# Mutating a nanobody against a bacterial DUF3846 domain-containing protein

Target, a bacterial DUF3846 domain-containing protein: MKAILIDPRGKPPVSEIDVVNELEPLQKIVGGYLEAHRLESGDLLLVDEDYNMKANPKFKGKFDIKWVVRPGRTRTDIFGGRGLIVGSKGDNFTDPKLNLLAASRLANIHIS

Starting nanobody, numbered sequentially along the chain: EVQLVESGGGLVEAGGSLRLSCVASGLTSSLNSMAWFRQVPGQEREFVSHIYVNVPLPYYADSVKGRFTISRDNAKNAMYLQMNELKPDDTAVYYCAANIDPRRRLRRPSAYDFWGQGTQVTVSS

Structure prediction before any mutation:
Amino acid sequence: MKAILIDPRGKPPVSEIDVVNELEPLQKIVGGYLEAHRLESGDLLLVDEDYNMKANPKFKGKFDIKWVVRPGRTRTDIFGGRGLIVGSKGDNFTDPKLNLLAASRLANIHIS
Amino acid sequence: EVQLVESGGGLVEAGGSLRLSCVASGLTSSLNSMAWFRQVPGQEREFVSHIYVNVPLPYYADSVKGRFTISRDNAKNAMYLQMNELKPDDTAVYYCAANIDPRRRLRRPSAYDFWGQGTQVTVSS
């Protein structure tokens, strides 16, 4: 399965990767238990649920990204560590609808 | 407003199984996620399991992983917890919880706005 990785300390910080579409491999990439946020494209942003509670998280840095709280309402939030953008269809993850360029414009990487 | 009603609790011998149900009613079209918590008198509510309504991300507390299975039936607005290989330490009141807006830190009770009345599970040795 293809996914878009947001890694604030990566070079480049936004990249397309191949992932195993299973829970444990996805958790390993993100560095923790996953929480999901809907993007305007209909894709999902997967992030570390407990990032802000960790004294020494495995993956450093932050980014902000606009996401859909509910139909017709969006919010921009700051997320820590890695983010993983995947698509969804029914009960399955799929390749994202976003391409790499669109995802690079959507995610704002915090330099510090 | 969302109302949650649990059922399926009871008395069972160690090694046995129970299936808990939670049915949501009211303004359920905006449900984001549902969870099971449990509580022993005098202790704080303990996370058991969580499921998103529209995302394939079920997950479990380490103490129940491999023994418990969470599932949902979106047509009935219902959530289930299949509990196998029950132990005396699983004895608690089990609560269904839900939220309608996406929340962070979903293993915390504070992430949930709506709670059921609870159903007692008692596991004898």
């Amino acid at each position: 399965m293809k996914a878009i990785l947001i890694d604030p300390r990566g070079k480049p910080p936004v990249s397309e990767i191949d992932v195993v579409n299973e829970l444990e491999p996805l958790q390993k990439i993100v560095g923790g238990y996953l929480e999901a946020h809907r993007l305007e494209s209909g894709d999902l942003l997967l992030v570390d649920e407990d990032y802000n509670m960790k004294a020494n998280p495995k993956f450093k840095g932050k980014f902000d990204i606009k996401w859909v709280v509910r139909p017709g309402r969006t919010r921009t939030d700051i997320f820590g560590g890695r983010g993983l953008i995947v698509g969804s269809k029914g009960d399955n993850f799929t390749d994202p609808k976003l391409n790499l360029l669109a995802a690079s414009r959507l995610a704002n990487i915090h330099i510090s | 407003e969302v109302q949650l009603v649990e059922s399926g609790g009871g008395l069972v011998e160690a090694g046995g199984s129970l299936r808990l149900s939670c049915v949501a009613s009211g303004l359920t079209s905006s449900l984001n996620s549902m969870a099971w918590f449990r509580q022993v008198p005098g202790q704080e509510r303990e996370f058991v399991s969580h499921i998103y309504v529209n995302v394939p991300l079920p997950y479990y507390a380490d103490s129940v992983k491999g023994r418990f299975t969470i599932s949902r039936d979106n047509a009935k607005n219902a959530m289930y917890l299949q509990m196998n290989e029950l132990k005396p330490d699983d004895t608690a009141v089990y609560y269904c919880a839900a939220n309608i807006d996406p929340r962070r830190r979903l293993r915390r009770p504070s992430a949930y706005d709506f709670w059921g009345q609870g159903t007692q599970v008692t596991v004898s040795s």

All structures and binding outcomes were computed, not measured.

## Candidate 1

The binder received aspartate in place of Asn54, lysine in place of Pro58 and leucine in place of Tyr59 in CDR2, plus glutamate in place of Pro109 in CDR3. On the target, Asn54 had grazed Arg38 and Gly90, Pro58 Leu23, and Tyr59 Leu34; Pro109 had no lasting contact.

Introducing these mutations raised predicted affinity, and the candidate became the incumbent. The backbone of Asp54 hydrogen-bonded to target Arg38, while the other new residues made little or no contact. An acid beside arginine plausibly helped, although its effect was not isolated.

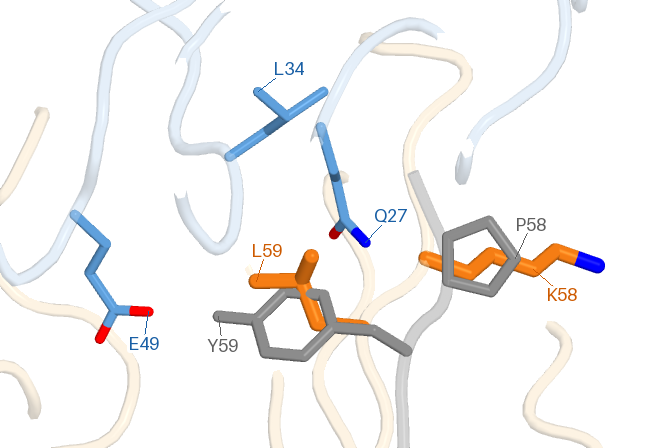
Leucine in place of Tyr59 and lysine in place of Pro58 near target Gln27, Leu34 and Glu49, with old side chains gray, new ones orange and target residues blue. The close-ups each come from a single predicted structure, whose polar contacts are dashed; the text counts only contacts that most of the models share.

## Candidate 2

The binder regained tyrosine in place of Leu59, which had only brushed target Leu34 and Glu49.

This reversion was an improvement for predicted binding and was carried forward. Tyr59 lay against target Leu23, Tyr33 and Leu34 and hydrogen-bonded to the Leu34 backbone. Its hydroxyl-bearing ring probably provided reach and polarity that leucine lacked. Elsewhere, binder Asp101 gained a salt bridge to target Arg70, while binder Asp62 and Leu106 lost hydrogen bonds.

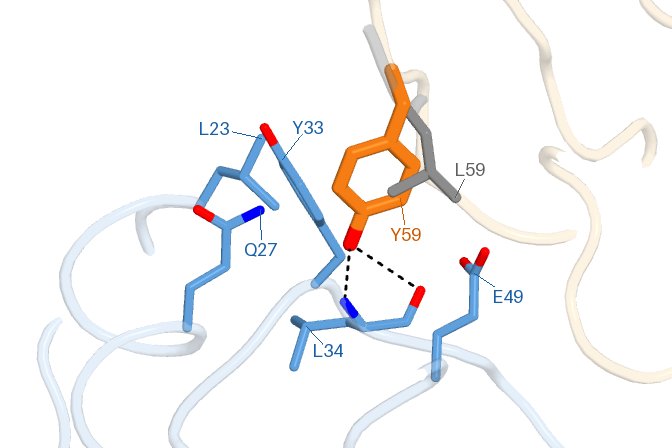
Tyrosine in place of Leu59, with target Leu23, Tyr33 and Leu34.

## Candidate 3

CDR3 received threonine in place of Asp101 and glutamate in place of Arg107. Asp101 had paired with target Arg70, while Arg107 had rested against target Tyr33 and formed salt bridges with Glu49 and Asp50.

Compared with the incumbent, the pair produced far looser predicted binding and was discarded. The complex could not be modelled reliably. Lost charge pairing, together with a new acid facing an acidic target loop, was a likely cause.

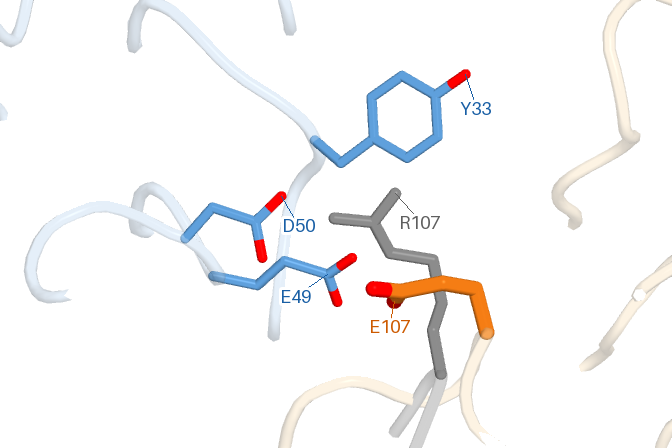
Glutamate in place of Arg107, with target Tyr33, Glu49 and Asp50.

## Candidate 4

CDR1 received phenylalanine in place of Asn32, which had made no consistent contact with the target.

Introducing the ring lowered predicted affinity, so the incumbent stood. Phe32 did not engage the target either, and the contacts left the loss unexplained.

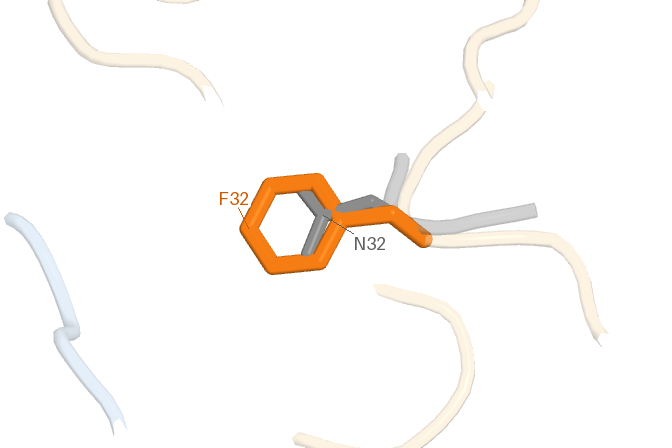
Phenylalanine in place of Asn32, with no target residue close enough to draw.

## Candidate 5

CDR2 reverted to asparagine in place of Asp54 and proline in place of Lys58, while CDR3 received leucine in place of Arg108 and glutamate in place of Ser110. Asp54 had hydrogen-bonded to target Arg38, Lys58 and Arg108 had skimmed target Leu23 and Met53 respectively, and Ser110 had no regular partner.

Together these were a large setback for predicted binding and were dropped. Asn54 lacked the hydrogen bond, Pro58 still skimmed Leu23, and neither new CDR3 residue held a contact. Binder Tyr59 also lost its hold on target Leu23 and Leu34, suggesting that CDR2 sat less well.

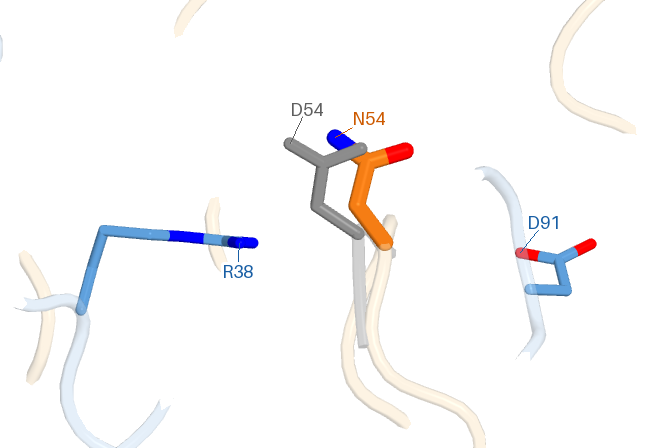
Asparagine in place of Asp54, with target Arg38 and Asp91.

## Candidate 6

CDR3 received asparagine in place of Arg105 and glutamate in place of Arg107. Arg105 had formed a salt bridge with target Asp50, lain against Glu49 and Met53, and hydrogen-bonded through its backbone to Glu35. Arg107 had contacted target Tyr33, Glu49 and Asp50.

These mutations produced much looser predicted binding than the incumbent, which was retained. Asn105 made only marginal contacts, and Glu107 sat close to target Glu49 and Asp50. Attraction had probably given way to repulsion.

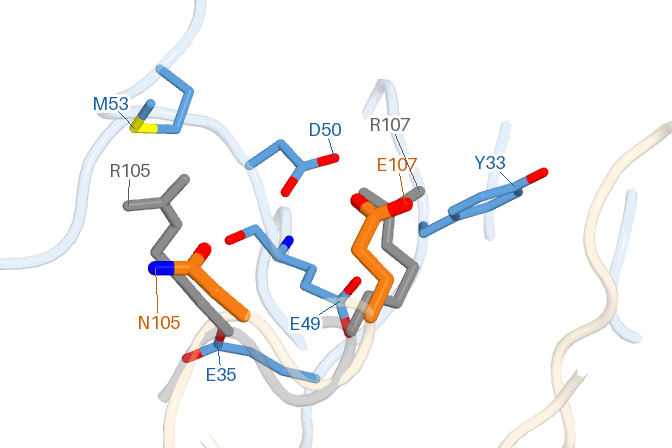
Asparagine in place of Arg105 and glutamate in place of Arg107, with target Glu35, Glu49 and Asp50.

## Candidate 7

CDR2 received arginine in place of His50 and histidine in place of Tyr59; CDR3 received serine in place of Arg104 and lysine in place of Arg105. His50 had grazed target Glu49, and Tyr59 had engaged target Leu23, Tyr33 and Leu34. Arg104 had contacted target Glu35, His37, Ile78 and Phe79, and Arg105 target Glu35, Glu49, Asp50 and Met53.

Introducing this set reduced predicted affinity, and it was not kept. Arg50 paired with target Glu49 and hydrogen-bonded to the Leu34 backbone. However, His59 retained only target Tyr33, and neither Ser104 nor Lys105 preserved its predecessor's salt bridge. These losses apparently outweighed the gain.

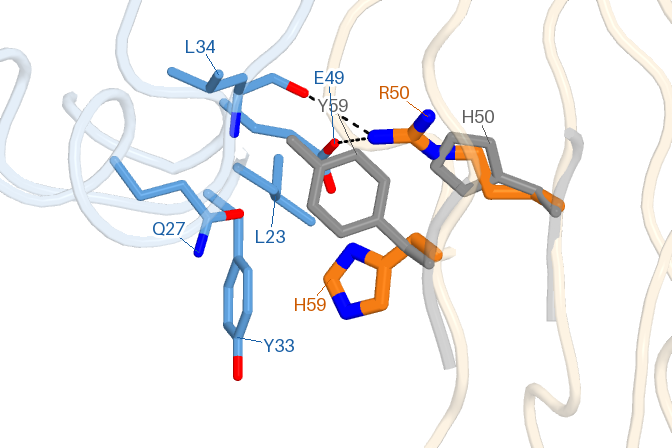
Arginine in place of His50 and histidine in place of Tyr59, with target Tyr33, Leu34 and Glu49.

## Candidate 8

CDR1 received isoleucine in place of Leu31, which had no persistent contact with the target.

This mutation was a setback for predicted binding and was set aside. Ile31 also stayed clear of the target, so the contacts offered no explanation.

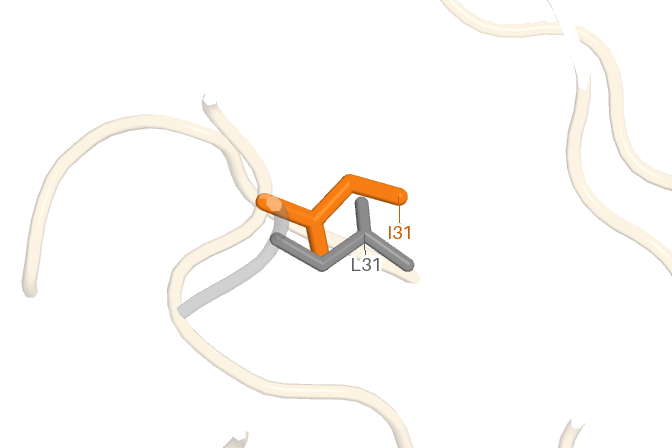
Isoleucine in place of Leu31, with no target residue within drawing range.

## Candidate 9

CDR2 received glycine in place of Asp54 and phenylalanine in place of Leu57; CDR3 received serine in place of Arg104 and lysine in place of Arg107. On the target, Asp54 had contacted Arg38, and Leu57 had nestled against Leu34 and Phe93. The arginines had formed salt bridges with target Glu35, Glu49 and Asp50.

The combination produced far looser predicted binding, leaving the incumbent unchanged. No dependable binding arrangement emerged. Disturbing both loops at once may have been too much, but no individual mutation could be blamed.

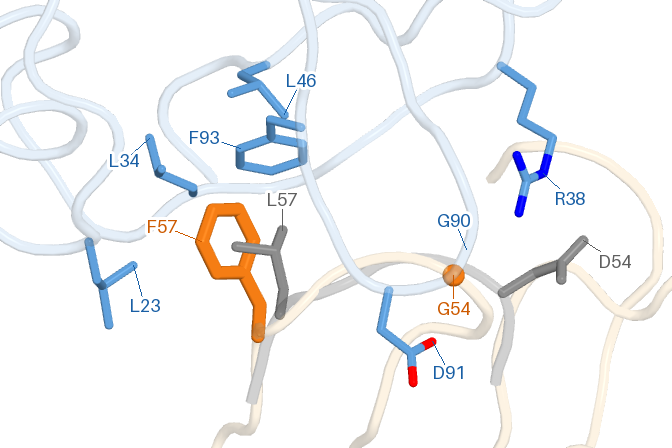
Glycine in place of Asp54 and phenylalanine in place of Leu57, with target Leu34, Arg38 and Phe93.

## Candidate 10

CDR2 received serine in place of Val55 and isoleucine in place of Tyr59; CDR3 received glycine in place of Arg105 and aspartate in place of Leu106. Val55 had touched target Ala36 and Leu44, and Tyr59 had hydrogen-bonded to target Leu34. Arg105 had paired with target Asp50, while Leu106 had brushed Glu49.

Introducing these mutations lowered predicted affinity, and they were discarded. Ser55 lost target Ala36, Ile59 lost Leu34, and Gly105 kept only a backbone hydrogen bond to Glu35. Asp106 hydrogen-bonded through its backbone to target Glu49 but brought negative charge near that residue and Glu35. Binder Arg108 took over the Asp50 salt bridge, perhaps softening the loss.

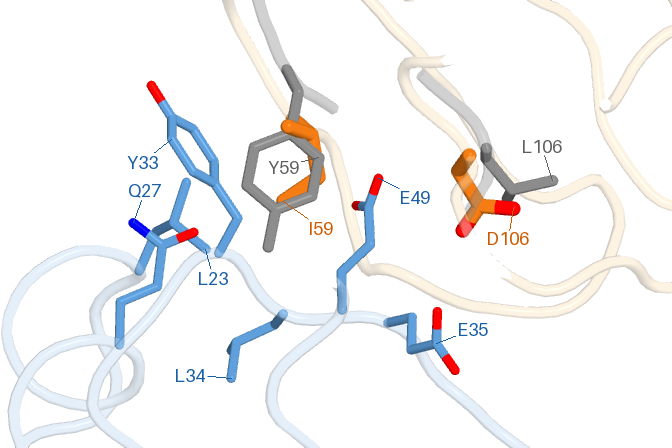
Isoleucine in place of Tyr59 and aspartate in place of Leu106, with target Leu34, Glu35 and Glu49.

## Candidate 11

The binder received isoleucine in place of Leu31, which lay off the interface, and alanine in place of Val55, which had touched target Ala36 and Leu44.

The pair was an improvement for predicted binding and became the incumbent. Ile31 remained out of contact, and Ala55 kept target Leu44. Binder Pro102 and Arg103 now met target His37, and Arg103 paired with Glu35, although the salt bridge to target Arg70 and some packing disappeared. Because Ile31 alone had been unfavorable, the smaller Ala55 probably contributed, perhaps by letting the loops resettle.

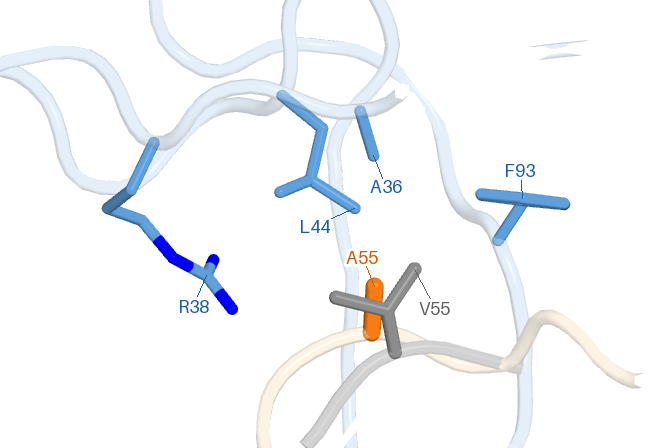
Alanine in place of Val55, with target Ala36, Leu44 and Phe93.

## Candidate 12

CDR3 received isoleucine in place of Arg103 and arginine in place of Leu106. Arg103 had paired with target Glu35, lain against His37 and Phe79, and hydrogen-bonded to the Ile78 backbone. The backbone of Leu106 had hydrogen-bonded to target Glu49.

These mutations produced much looser predicted binding and were dropped. Ile103 only grazed target Glu35, although binder Arg104 paired with it instead. Arg106 engaged target Glu49 and Leu34, but binder Arg105 lost Glu49 and Asp50. The new salt bridges apparently could not replace the original network.

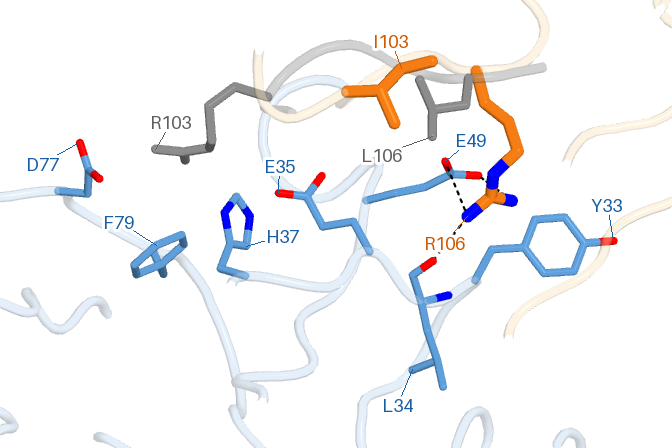
Isoleucine in place of Arg103 and arginine in place of Leu106, with target Glu35, His37, Glu49 and Phe79.

## Candidate 13

CDR2 received methionine in place of Tyr52, which had rested on target Ala36 and hydrogen-bonded to its backbone.

Introducing methionine sharply lowered predicted affinity, so the incumbent stood. Met52 still touched Ala36, but the hydrogen bond vanished and the binder shifted. Despite new contacts elsewhere, binder Asp54 lost a salt bridge with target Arg38, and binder Leu57 left target Phe93. The rigid ring and hydroxyl of tyrosine had probably fixed CDR2 against the target strand.

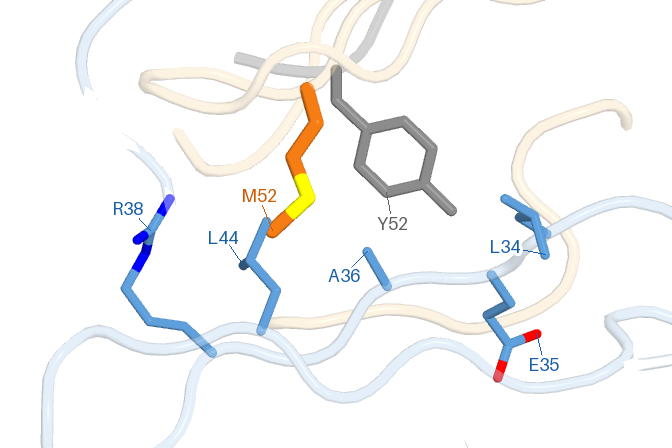
Methionine in place of Tyr52, with target Leu34, Glu35 and Ala36.

## Candidate 14

The binder received serine in place of Ala55, which had touched target Leu44, and tyrosine in place of Arg107, which had engaged target Tyr33, Glu49 and Asp50.

The pair was a large setback for predicted binding and was not kept. The binder could not be placed with confidence. Ser55 had preserved the Leu44 contact in candidate 10, making the lost charge at binder position 107 the likelier cause.

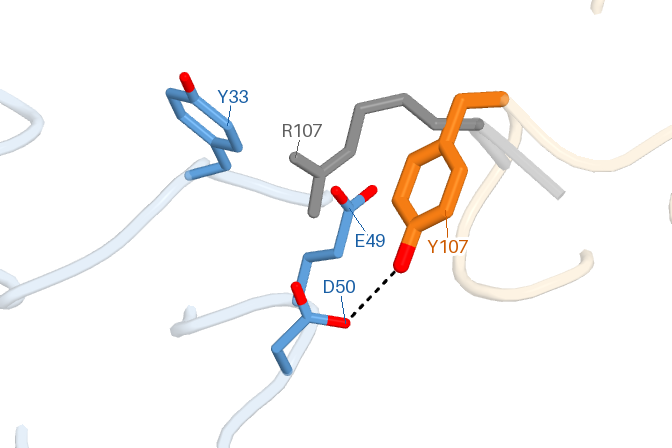
Tyrosine in place of Arg107, with target Tyr33, Glu49 and Asp50.

## Candidate 15

CDR3 received glutamate in place of Arg103, which had contacted target Glu35, His37, Ile78 and Phe79.

This charge reversal produced far looser predicted binding than the incumbent and was discarded. Glu103 held no lasting contact, and binder Arg105 lost its salt bridge with target Asp50. The shorter, acidic side chain was probably repelled by target Glu35 and unable to span the neighboring rings.

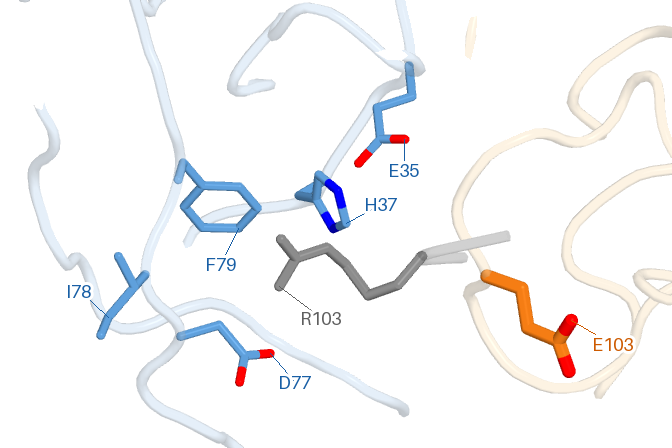
Glutamate in place of Arg103, with target Glu35, His37, Ile78 and Phe79.

## Candidate 16

CDR2 received asparagine in place of Tyr52; CDR3 received histidine in place of Arg103, serine in place of Arg105 and proline in place of Leu106. Tyr52 and Leu106 had hydrogen-bonded to target Ala36 and Glu49 respectively, while the arginines had paired with target Glu35 and Asp50.

Introducing this set greatly lowered predicted affinity, and the incumbent remained. Asn52 disengaged, His103 met target Asp77 and Phe79, Ser105 hydrogen-bonded to target Glu49 and Asp50, and Pro106 lay against Glu49. These contacts seemingly could not compensate for the lost tyrosine and salt bridges.

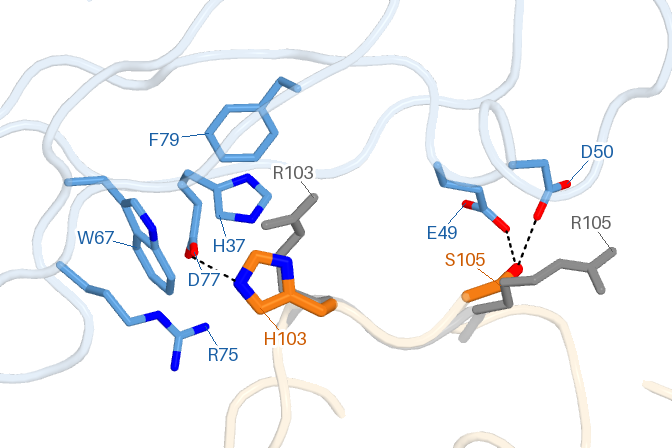
Histidine in place of Arg103 and serine in place of Arg105, with target Glu49, Asp50, Asp77 and Phe79.

## Final design

Candidate 11 was best overall, differing from the start by Ile31, Asp54, Ala55, Lys58 and Glu109. It was predicted to bind far better than the starting nanobody, with moderate confidence in the modelled interface.

Final sequence: EVQLVESGGGLVEAGGSLRLSCVASGLTSSINSMAWFRQVPGQEREFVSHIYVDAPLKYYADSVKGRFTISRDNAKNAMYLQMNELKPDDTAVYYCAANIDPRRRLRRESAYDFWGQGTQVTVSS

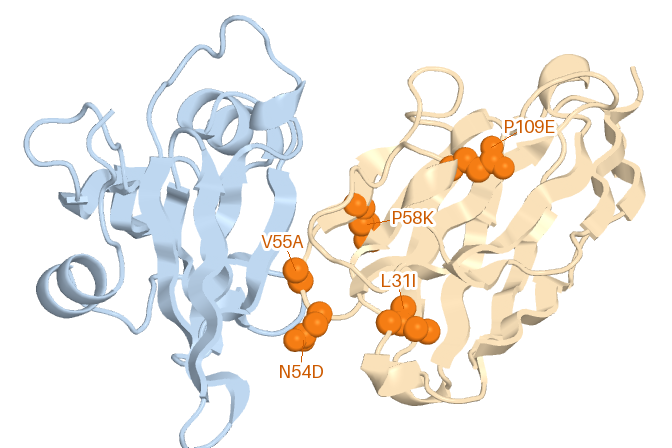
The final complex, with the target pale blue, the binder pale orange and side chains that differ from the start as orange spheres.

## What the predictions favored

In CDR3, the predictions favored arginines facing the target's acids: Arg103 at Glu35, His37 and Phe79, and Arg105 and Arg107 at Glu49 and Asp50. Only Arg103 was tested alone, but every candidate replacing any of them fared worse, including those with lysine.

In CDR2, they favored tyrosines at 52 and 59, combining packing with hydrogen bonds to the target backbone at Ala36 and Leu34. With less direct support, they favored aspartate at 54 beside target Arg38 and a small alanine at 55 against target Leu44. Binder Pro56 and Leu57 supplied nonpolar contact around target Phe93.

The predictions argued against placing acids near target Glu35, Glu49 or Asp50, replacing either tyrosine, or giving up an established arginine network for new contacts nearby.